Designing a nanobody against a Nonomuraea anti-sigma factor antagonist

An aspartate stands out at this site on the Nonomuraea anti-sigma factor antagonist, a negative charge on a helical face shared with leucines, histidines and an arginine. All structures and outcomes here are model predictions; none was measured.

Target: MAGLILNNRPLPGGVLIVVSGEVDATNAGQLETYIIDHCRPGEHVVLDLSAMTFMDSHGLLALLHTHDFTHRHGADLHLAAVHPMPLRVLELAGIHWALNIHPDVRQASAAISASRHHGPSRRGRCEPDRQPGSG

Starting nanobody: QVQLVESGGGLVQAGGSLRLSCAASGSSISNYIVGWYRQAPGKQRELVAAISASGLTIYADSVKGRFTLSRDNAKNTVYLQMNSLKPEDTAVYYCNVHLNNDYWGQGTQVTVSS

This is the structural model for those sequences.
């Protein structure tokens, strides 16, 4: 069985985690623990999956755990460069639409920069009105 | 510390339905993933379904389309609706909450007769 190799580096607004190898029951817990250990509260997680060639249902569960972890801390999980086989697994599970999937790390990085700065205020309308008409 | 109690198991004819419940006490499970696993005699425990805090679900291929997982956070409870049951679904079903560690219930027996 191929080993699992994990690396990380910071991104503006998050952390990049590079996943290499195959994810299954024997190492999905290692993947989950690694992500949690290297993620700061409020920071987005980008997984570079360009070298992850296989994933089974245990990998799916690890991604779901990570998704919940990031949401609990005010951030999102993003997946970059997903190979066709793992992407098919996500699609068959029906969760691909709920995960932020990008063609590459550059696009994922751009998305977390925009997402991080969604202001604290609600924007109903866009327009700086002339004068507040009411009180 | 969380305590998990499964209920709703029993004997049912093939093609029938059962609804399992996993009631949690001691701590809220609303922010955590809850899973259902099953173990038939002589087999390894296997994942059946899991639901995230946000309501995302995953299912084992063998139960997809027949089982539906849901949560009721106000009752601190997760439900597994099992339809179109087959003899192969016979097992002890366990609820799991993934916190810092995994917490397991004591299990509930499901027996599907042919």
């Amino acid at each position: 069985m191929a080993g699992l190799i994990l690396n990380n580096r910071p991104l503006p607004g998050g952390v990049l985690i590079v996943v290499s190898g195959e994810v299954d029951a024997t190492n999905a817990g290692q993947l989950e623990t690694y992500i949690i250990d290297h993620c700061r509260p409020g920071e987005h997680v980008v997984l570079d999956l360009s070298a992850m060639t296989f994933m089974d249902s245990h990998g799916l569960l690890a991604l779901l755990h990570t998704h919940d972890f990031t949401h609990r801390h005010g951030a999102d999980l993003h997946l970059a460069a997903v190979h066709p086989m793992p992407l098919r697994v996500l699609e068959l599970a029906g969760i691909h639409w709920a995960l932020n999937i990008h063609p590459d790390v550059r696009q994922a990085s751009a998305a977390i920069s925009a997402s991080r700065h969604h202001g604290p205020s609600r924007r109903g309308r866009c327009e700086p009105d002339r004068q507040p008409g009411s009180g | 510390q969380v305590q998990l109690v499964e209920s709703g198991g029993g004997l049912v004819q093939a093609g029938g339905s059962l609804r399992l419940s996993c009631a949690a006490s001691g701590s809220s499970i609303s922010n955590y993933i809850v899973g259902w696993y099953r173990q038939a005699p002589g087999k390894q425990r296997e994942l059946v379904a899991a639901i995230s805090a946000s309501g995302l679900t995953i299912y084992a291929d063998s139960v997809k389309g027949r089982f539906t997982l849901s949560r009721d956070n106000a009752k601190n409870t997760v439900y597994l609706q099992m339809n179109s049951l087959k003899p192969e679904d016979t097992a002890v079903y366990y609820c799991n909450v993934h916190l810092n560690n995994d917490y397991w219930g004591q299990g509930t027996q499901v027996t599907v007769s042919s």

Numbering is sequential along each chain rather than by an antibody scheme, and every substitution is in the binder. Initially, the binder's Ile33 (CDR1) lies against target Leu64, His65 and Asp68. Its framework Leu47 and CDR2 residues Ser52 and Ile58 cover the target's leucine patch, while its His98 (CDR3) hydrogen-bonds to target Glu32.

1. Tyr32Leu + Leu56Phe + Ile58Glu + His98Lys loosens the predicted hold on the target. No reliable pose emerges. Ile58 had nestled among target Leu60, Leu61, Leu64 and Ile95, where a charged glutamate would plausibly be costly, though any of the four substitutions could contribute.

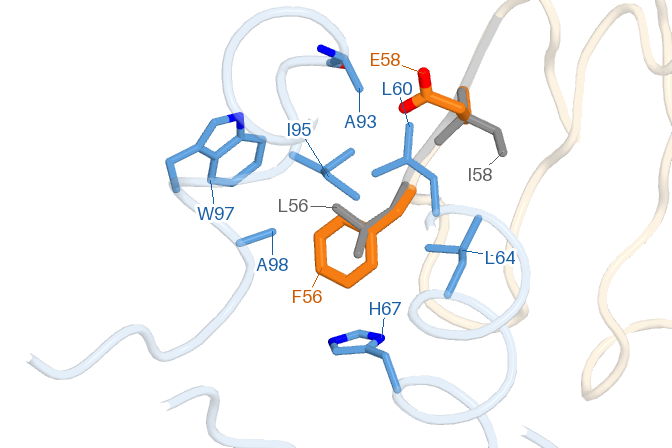
Ile58Glu and Leu56Phe laid onto the earlier pose near target Leu60, Leu64 and Ile95, with old side chains gray, new ones orange and target residues blue. Throughout, dashed lines are the polar contacts of just the one model drawn; some don't hold up in repeat predictions, and the text doesn't count them.

2. Carrying Ser54Ala, the binder is predicted to bind like the running best, still the starting design. Neither side chain makes lasting target contact at this CDR2 position, so the hydroxyl seems dispensable. Serine stays.

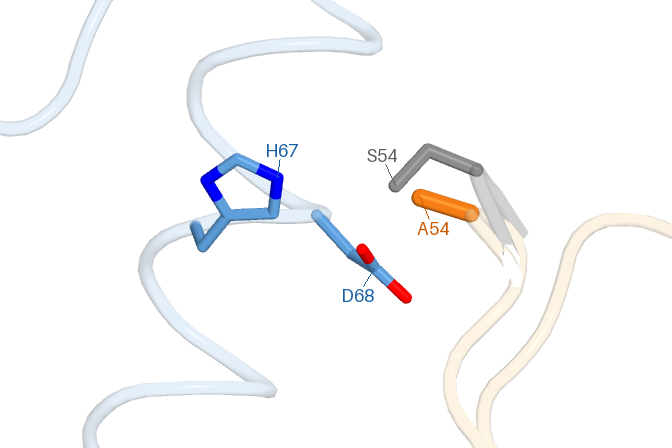
Ser54Ala with target His67 and Asp68.

3. Under Asn31Asp + Ile33Val + Ala50Asp + Ser54Pro, the modelled interface weakens. The binder can no longer be placed with confidence. Valine shortens a side chain that touched three target residues, and aspartate puts charge where Ala50 grazed target Leu61. Both are suspects, but neither is isolated.

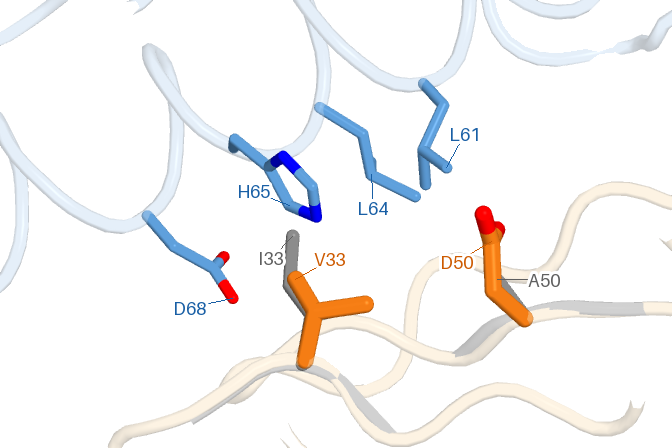
Ile33Val and Ala50Asp laid onto the earlier pose beside target Leu61, Leu64, His65 and Asp68.

4. The Ala53Gly + Ser54Ala + Leu56Ile + His98Glu mutant should bind less avidly than the running best. Its pose is also uncertain. His98 had bonded to target Glu32, which a glutamate might repel, although the CDR2 substitutions may matter too.

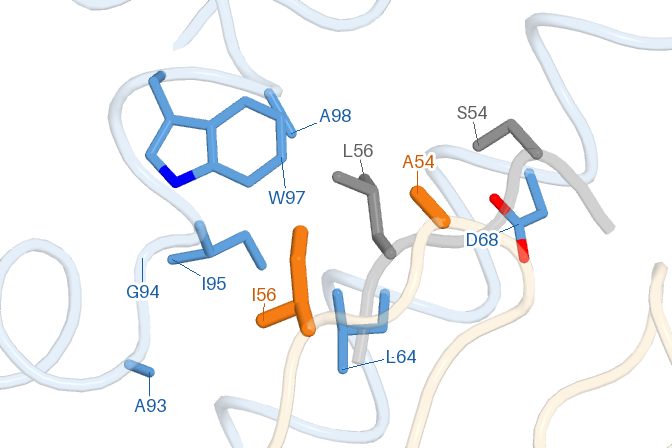
Leu56Ile and Ser54Ala with target Leu64, Asp68, Ile95 and Ala98.

5. Ile33Phe + Ser54Ala tightens the predicted hold and becomes the running best. The binder shifts: Phe33 keeps target Leu64 and His65 but trades Asp68 for Leu61, while the Ala54 backbone hydrogen-bonds to Asp68. An aromatic ring suits that leucine surface, and Ser54Ala alone was neutral, but the two may be cooperating.

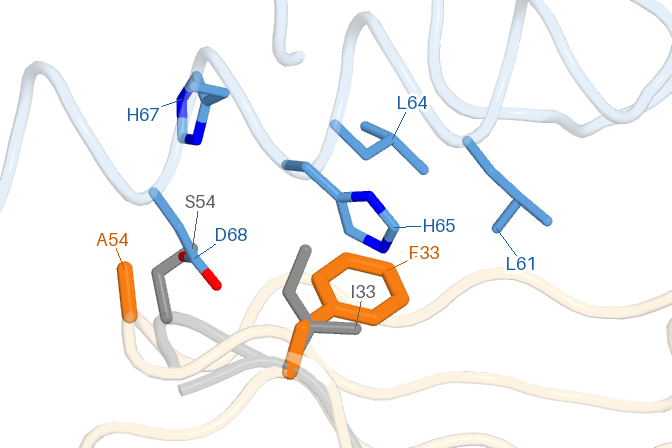
Ile33Phe and Ser54Ala with target Leu61, Leu64, His65 and Asp68.

6. With Asn31Lys, the binder is expected to bind better than the running best, so the lysine is kept. Asn31, in CDR1, only brushed target Arg72, and Lys31 has no persistent contact. The contacts don't explain this gain.

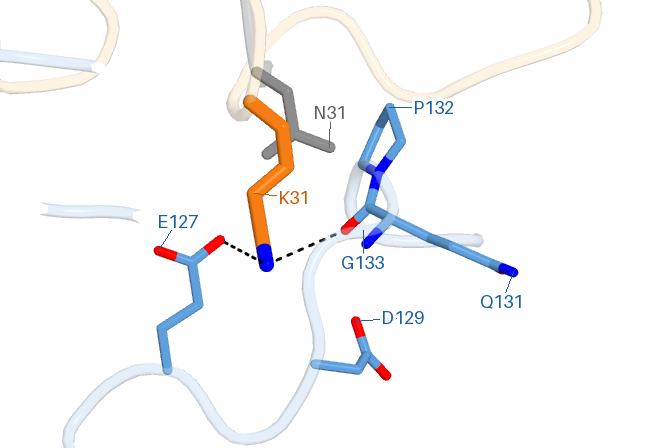
Asn31Lys with target Glu127, Asp129 and Pro132.

7. Ser27Ala + Ser28Pro + Tyr32Arg + Ile58Val makes the computed interface weaker. The three CDR1 positions have no stable contact before or after, and Val58 retains target Leu60 and Leu64. The pose moves, however, bringing binder Phe33 against target Asp68 and binder Tyr37 against target Leu61. The Ala53 and Ala54 backbones lose their bonds to Asp68, and binder Leu99 leaves target Arg72. Those losses may outweigh the new packing.

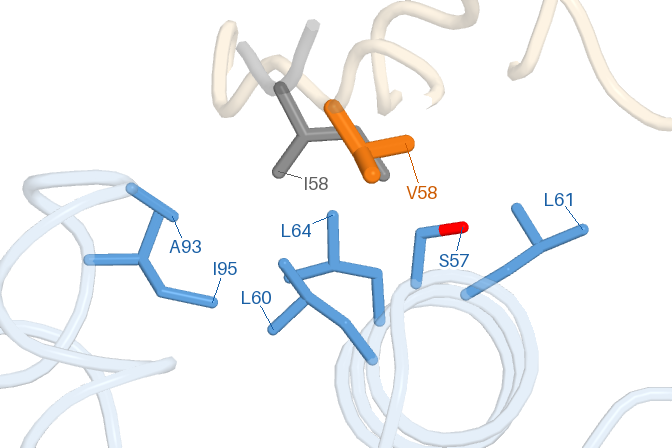
Ile58Val with target Leu60, Leu61, Leu64 and Ile95.

8. The Ala53Gly mutant should bind less avidly than the running best. The backbone hydrogen bond from this position to target Asp68 survives, so contacts offer no explanation. Glycine may make CDR2 more flexible and costlier to hold in place.

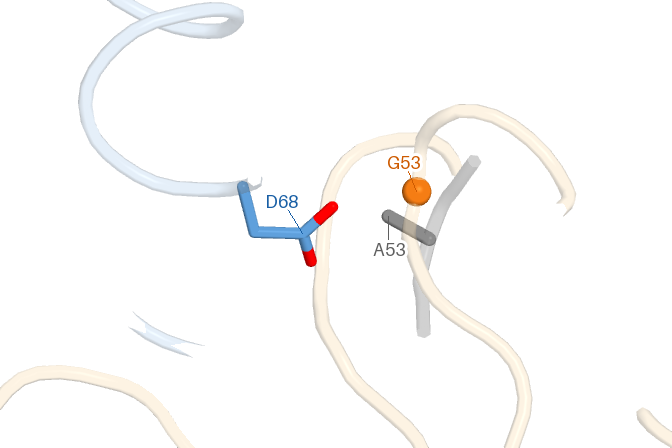
Ala53Gly beside target Asp68.

9. Lys31Ile gives a tighter predicted hold and is carried forward. Where lysine had no regular partner, isoleucine just reaches target Arg72. The pose also adjusts, and binder His98 gains a hydrogen bond to target His65, so the benefit may be indirect.

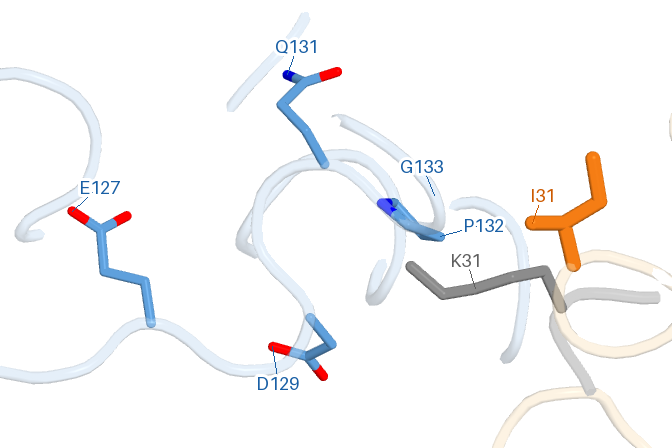
Lys31Ile with target Glu127, Asp129 and Pro132.

10. Carrying Ile31Lys + Phe33Thr + Leu99Ile + Asn100Asp, the binder is predicted to bind better than the running best, and all four stay. Thr33 gives up the ring's contacts with target Leu61 and Leu64, keeps His65, and hydrogen-bonds to Asp68 through both backbone and side chain. A small hydroxyl-bearing residue is a natural partner for a carboxylate. In the shifted pose, Lys31 rests against target Arg72 and makes a backbone hydrogen bond with it. Tyr32 joins it there as Ile99 lets go, and Asp100 trades a faint Arg72 contact for one with target Pro132.

Elsewhere, binder Leu47 and Ser52 pick up target Ser57 and Leu64, respectively. Hydrogen bonds are lost from binder Ala54, Lys64 and His98 to target Asp68, Leu92 and Glu32, in that order. No single substitution can claim the gain.

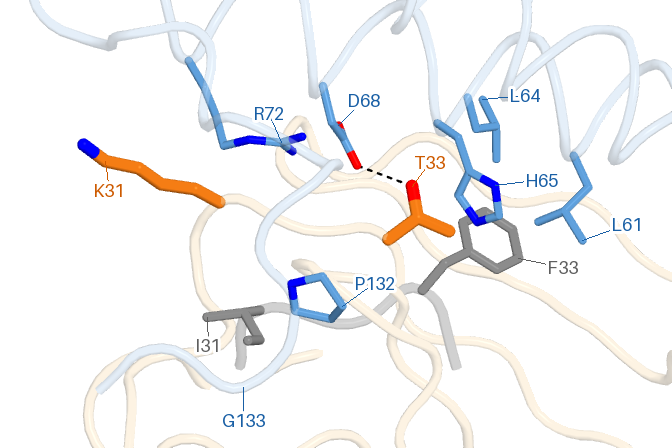
Phe33Thr and Ile31Lys with target Leu64, His65, Asp68 and Arg72.

11. Under Thr33Tyr, the modelled interface becomes far weaker. No credible pose remains. Tyrosine has a hydroxyl too, but probably holds it too far out to reproduce threonine's bonding to target Asp68. Since phenylalanine worked in an earlier pose, the trouble with a ring likely depends on the surrounding design.

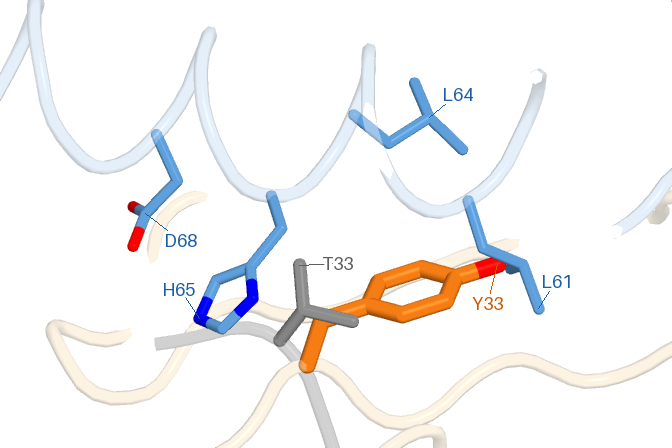
Thr33Tyr with target Leu61, Leu64, His65 and Asp68.

12. The Thr33Lys mutant should bind much less avidly than the running best. Again the model cannot settle on a pose. Lysine could in principle pair with target Asp68, but threonine's short reach and hydrogen-bond geometry apparently matter more than opposite charge.

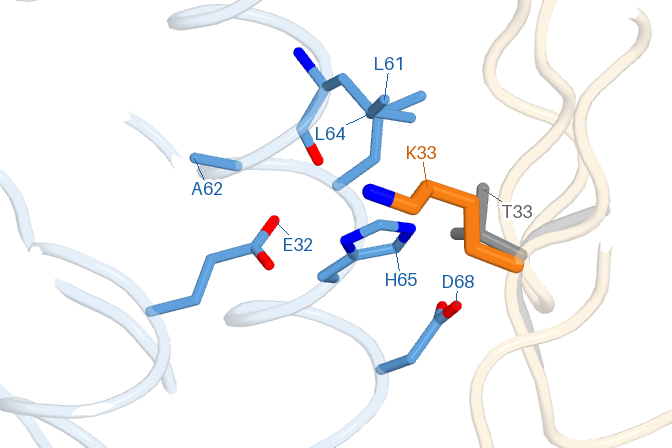
Thr33Lys laid onto the earlier pose near target Leu64, His65 and Asp68.

13. Ala53His loosens the predicted hold. Histidine keeps the backbone bond to target Asp68, adds a side-chain bond, and leans on target His67, Asp68 and His71. As the pose shifts, binder His98 engages target Glu32 and His65, while Leu47 loses target Ser57. The added contacts don't explain the decline; perhaps the ring displaces the binder from a better fit.

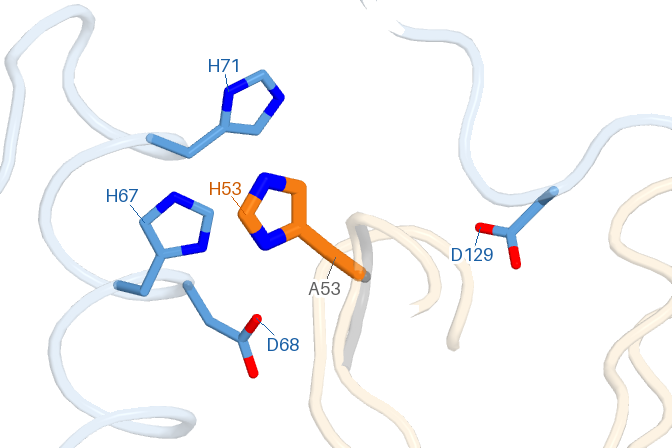
Ala53His with target His67, Asp68 and His71, the old binder laid onto the new pose.

14. With Asp100Ser, the binder is expected to bind like the running best, and aspartate stays. This CDR3 position loses only a glancing contact with target Pro132. Binder His98 regains target Glu32 and packs against His65, with no evident net benefit.

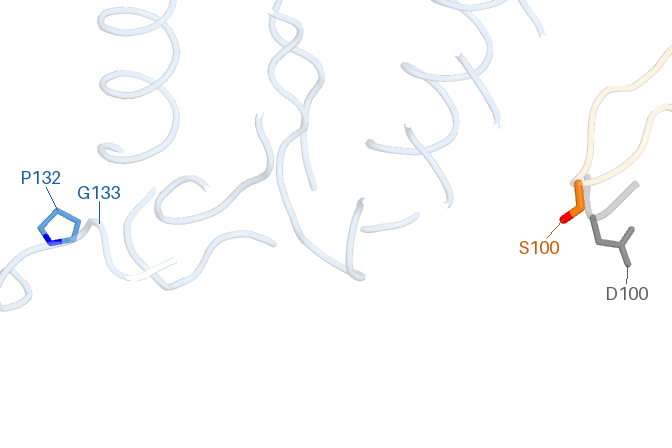
Asp100Ser with target Pro132 and Gly133.

15. Tyr32Val leaves the computed interface far weaker. Tyrosine lay against target Arg72, whereas valine merely skims it and Asp68, and new packing of binder His98 on target His65 doesn't compensate. An aromatic ring can stack against arginine's flat, charged group, which valine probably cannot replace.

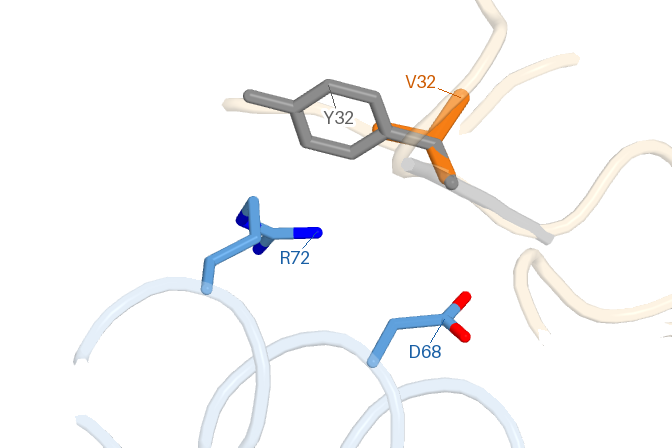
Tyr32Val with target Asp68 and Arg72.

The best design overall comes from step 10: QVQLVESGGGLVQAGGSLRLSCAASGSSISKYTVGWYRQAPGKQRELVAAISAAGLTIYADSVKGRFTLSRDNAKNTVYLQMNSLKPEDTAVYYCNVHIDNDYWGQGTQVTVSS

It differs from the start by Asn31Lys + Ile33Thr + Ser54Ala + Leu99Ile + Asn100Asp, and has a confidently modelled interface with far better predicted binding.

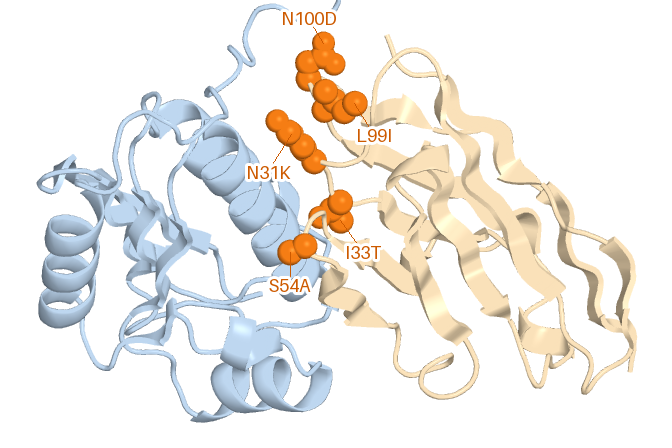
The final complex, with the target pale blue, the binder pale orange and side chains that differ from the start as orange spheres.

So what does this target want? The predictions favor hydrogen bonds to its Asp68 from a compact threonine at binder position 33 and the backbone of Ala53. Its Arg72 is well served by an aromatic residue at 32, supported by Lys31, although the preference at 31 may depend on context. Its nonpolar patch of Leu60, Leu61, Leu64 and Ile95 is covered by the binder's hydrophobic Leu47, Leu56 and Ile58, with Ser52 alongside. In this pose, the predictions argue against tyrosine or lysine at 33, valine at 32, and glycine or histidine at 53. Acidic residues facing the leucines also look risky, though they were tried only in combinations.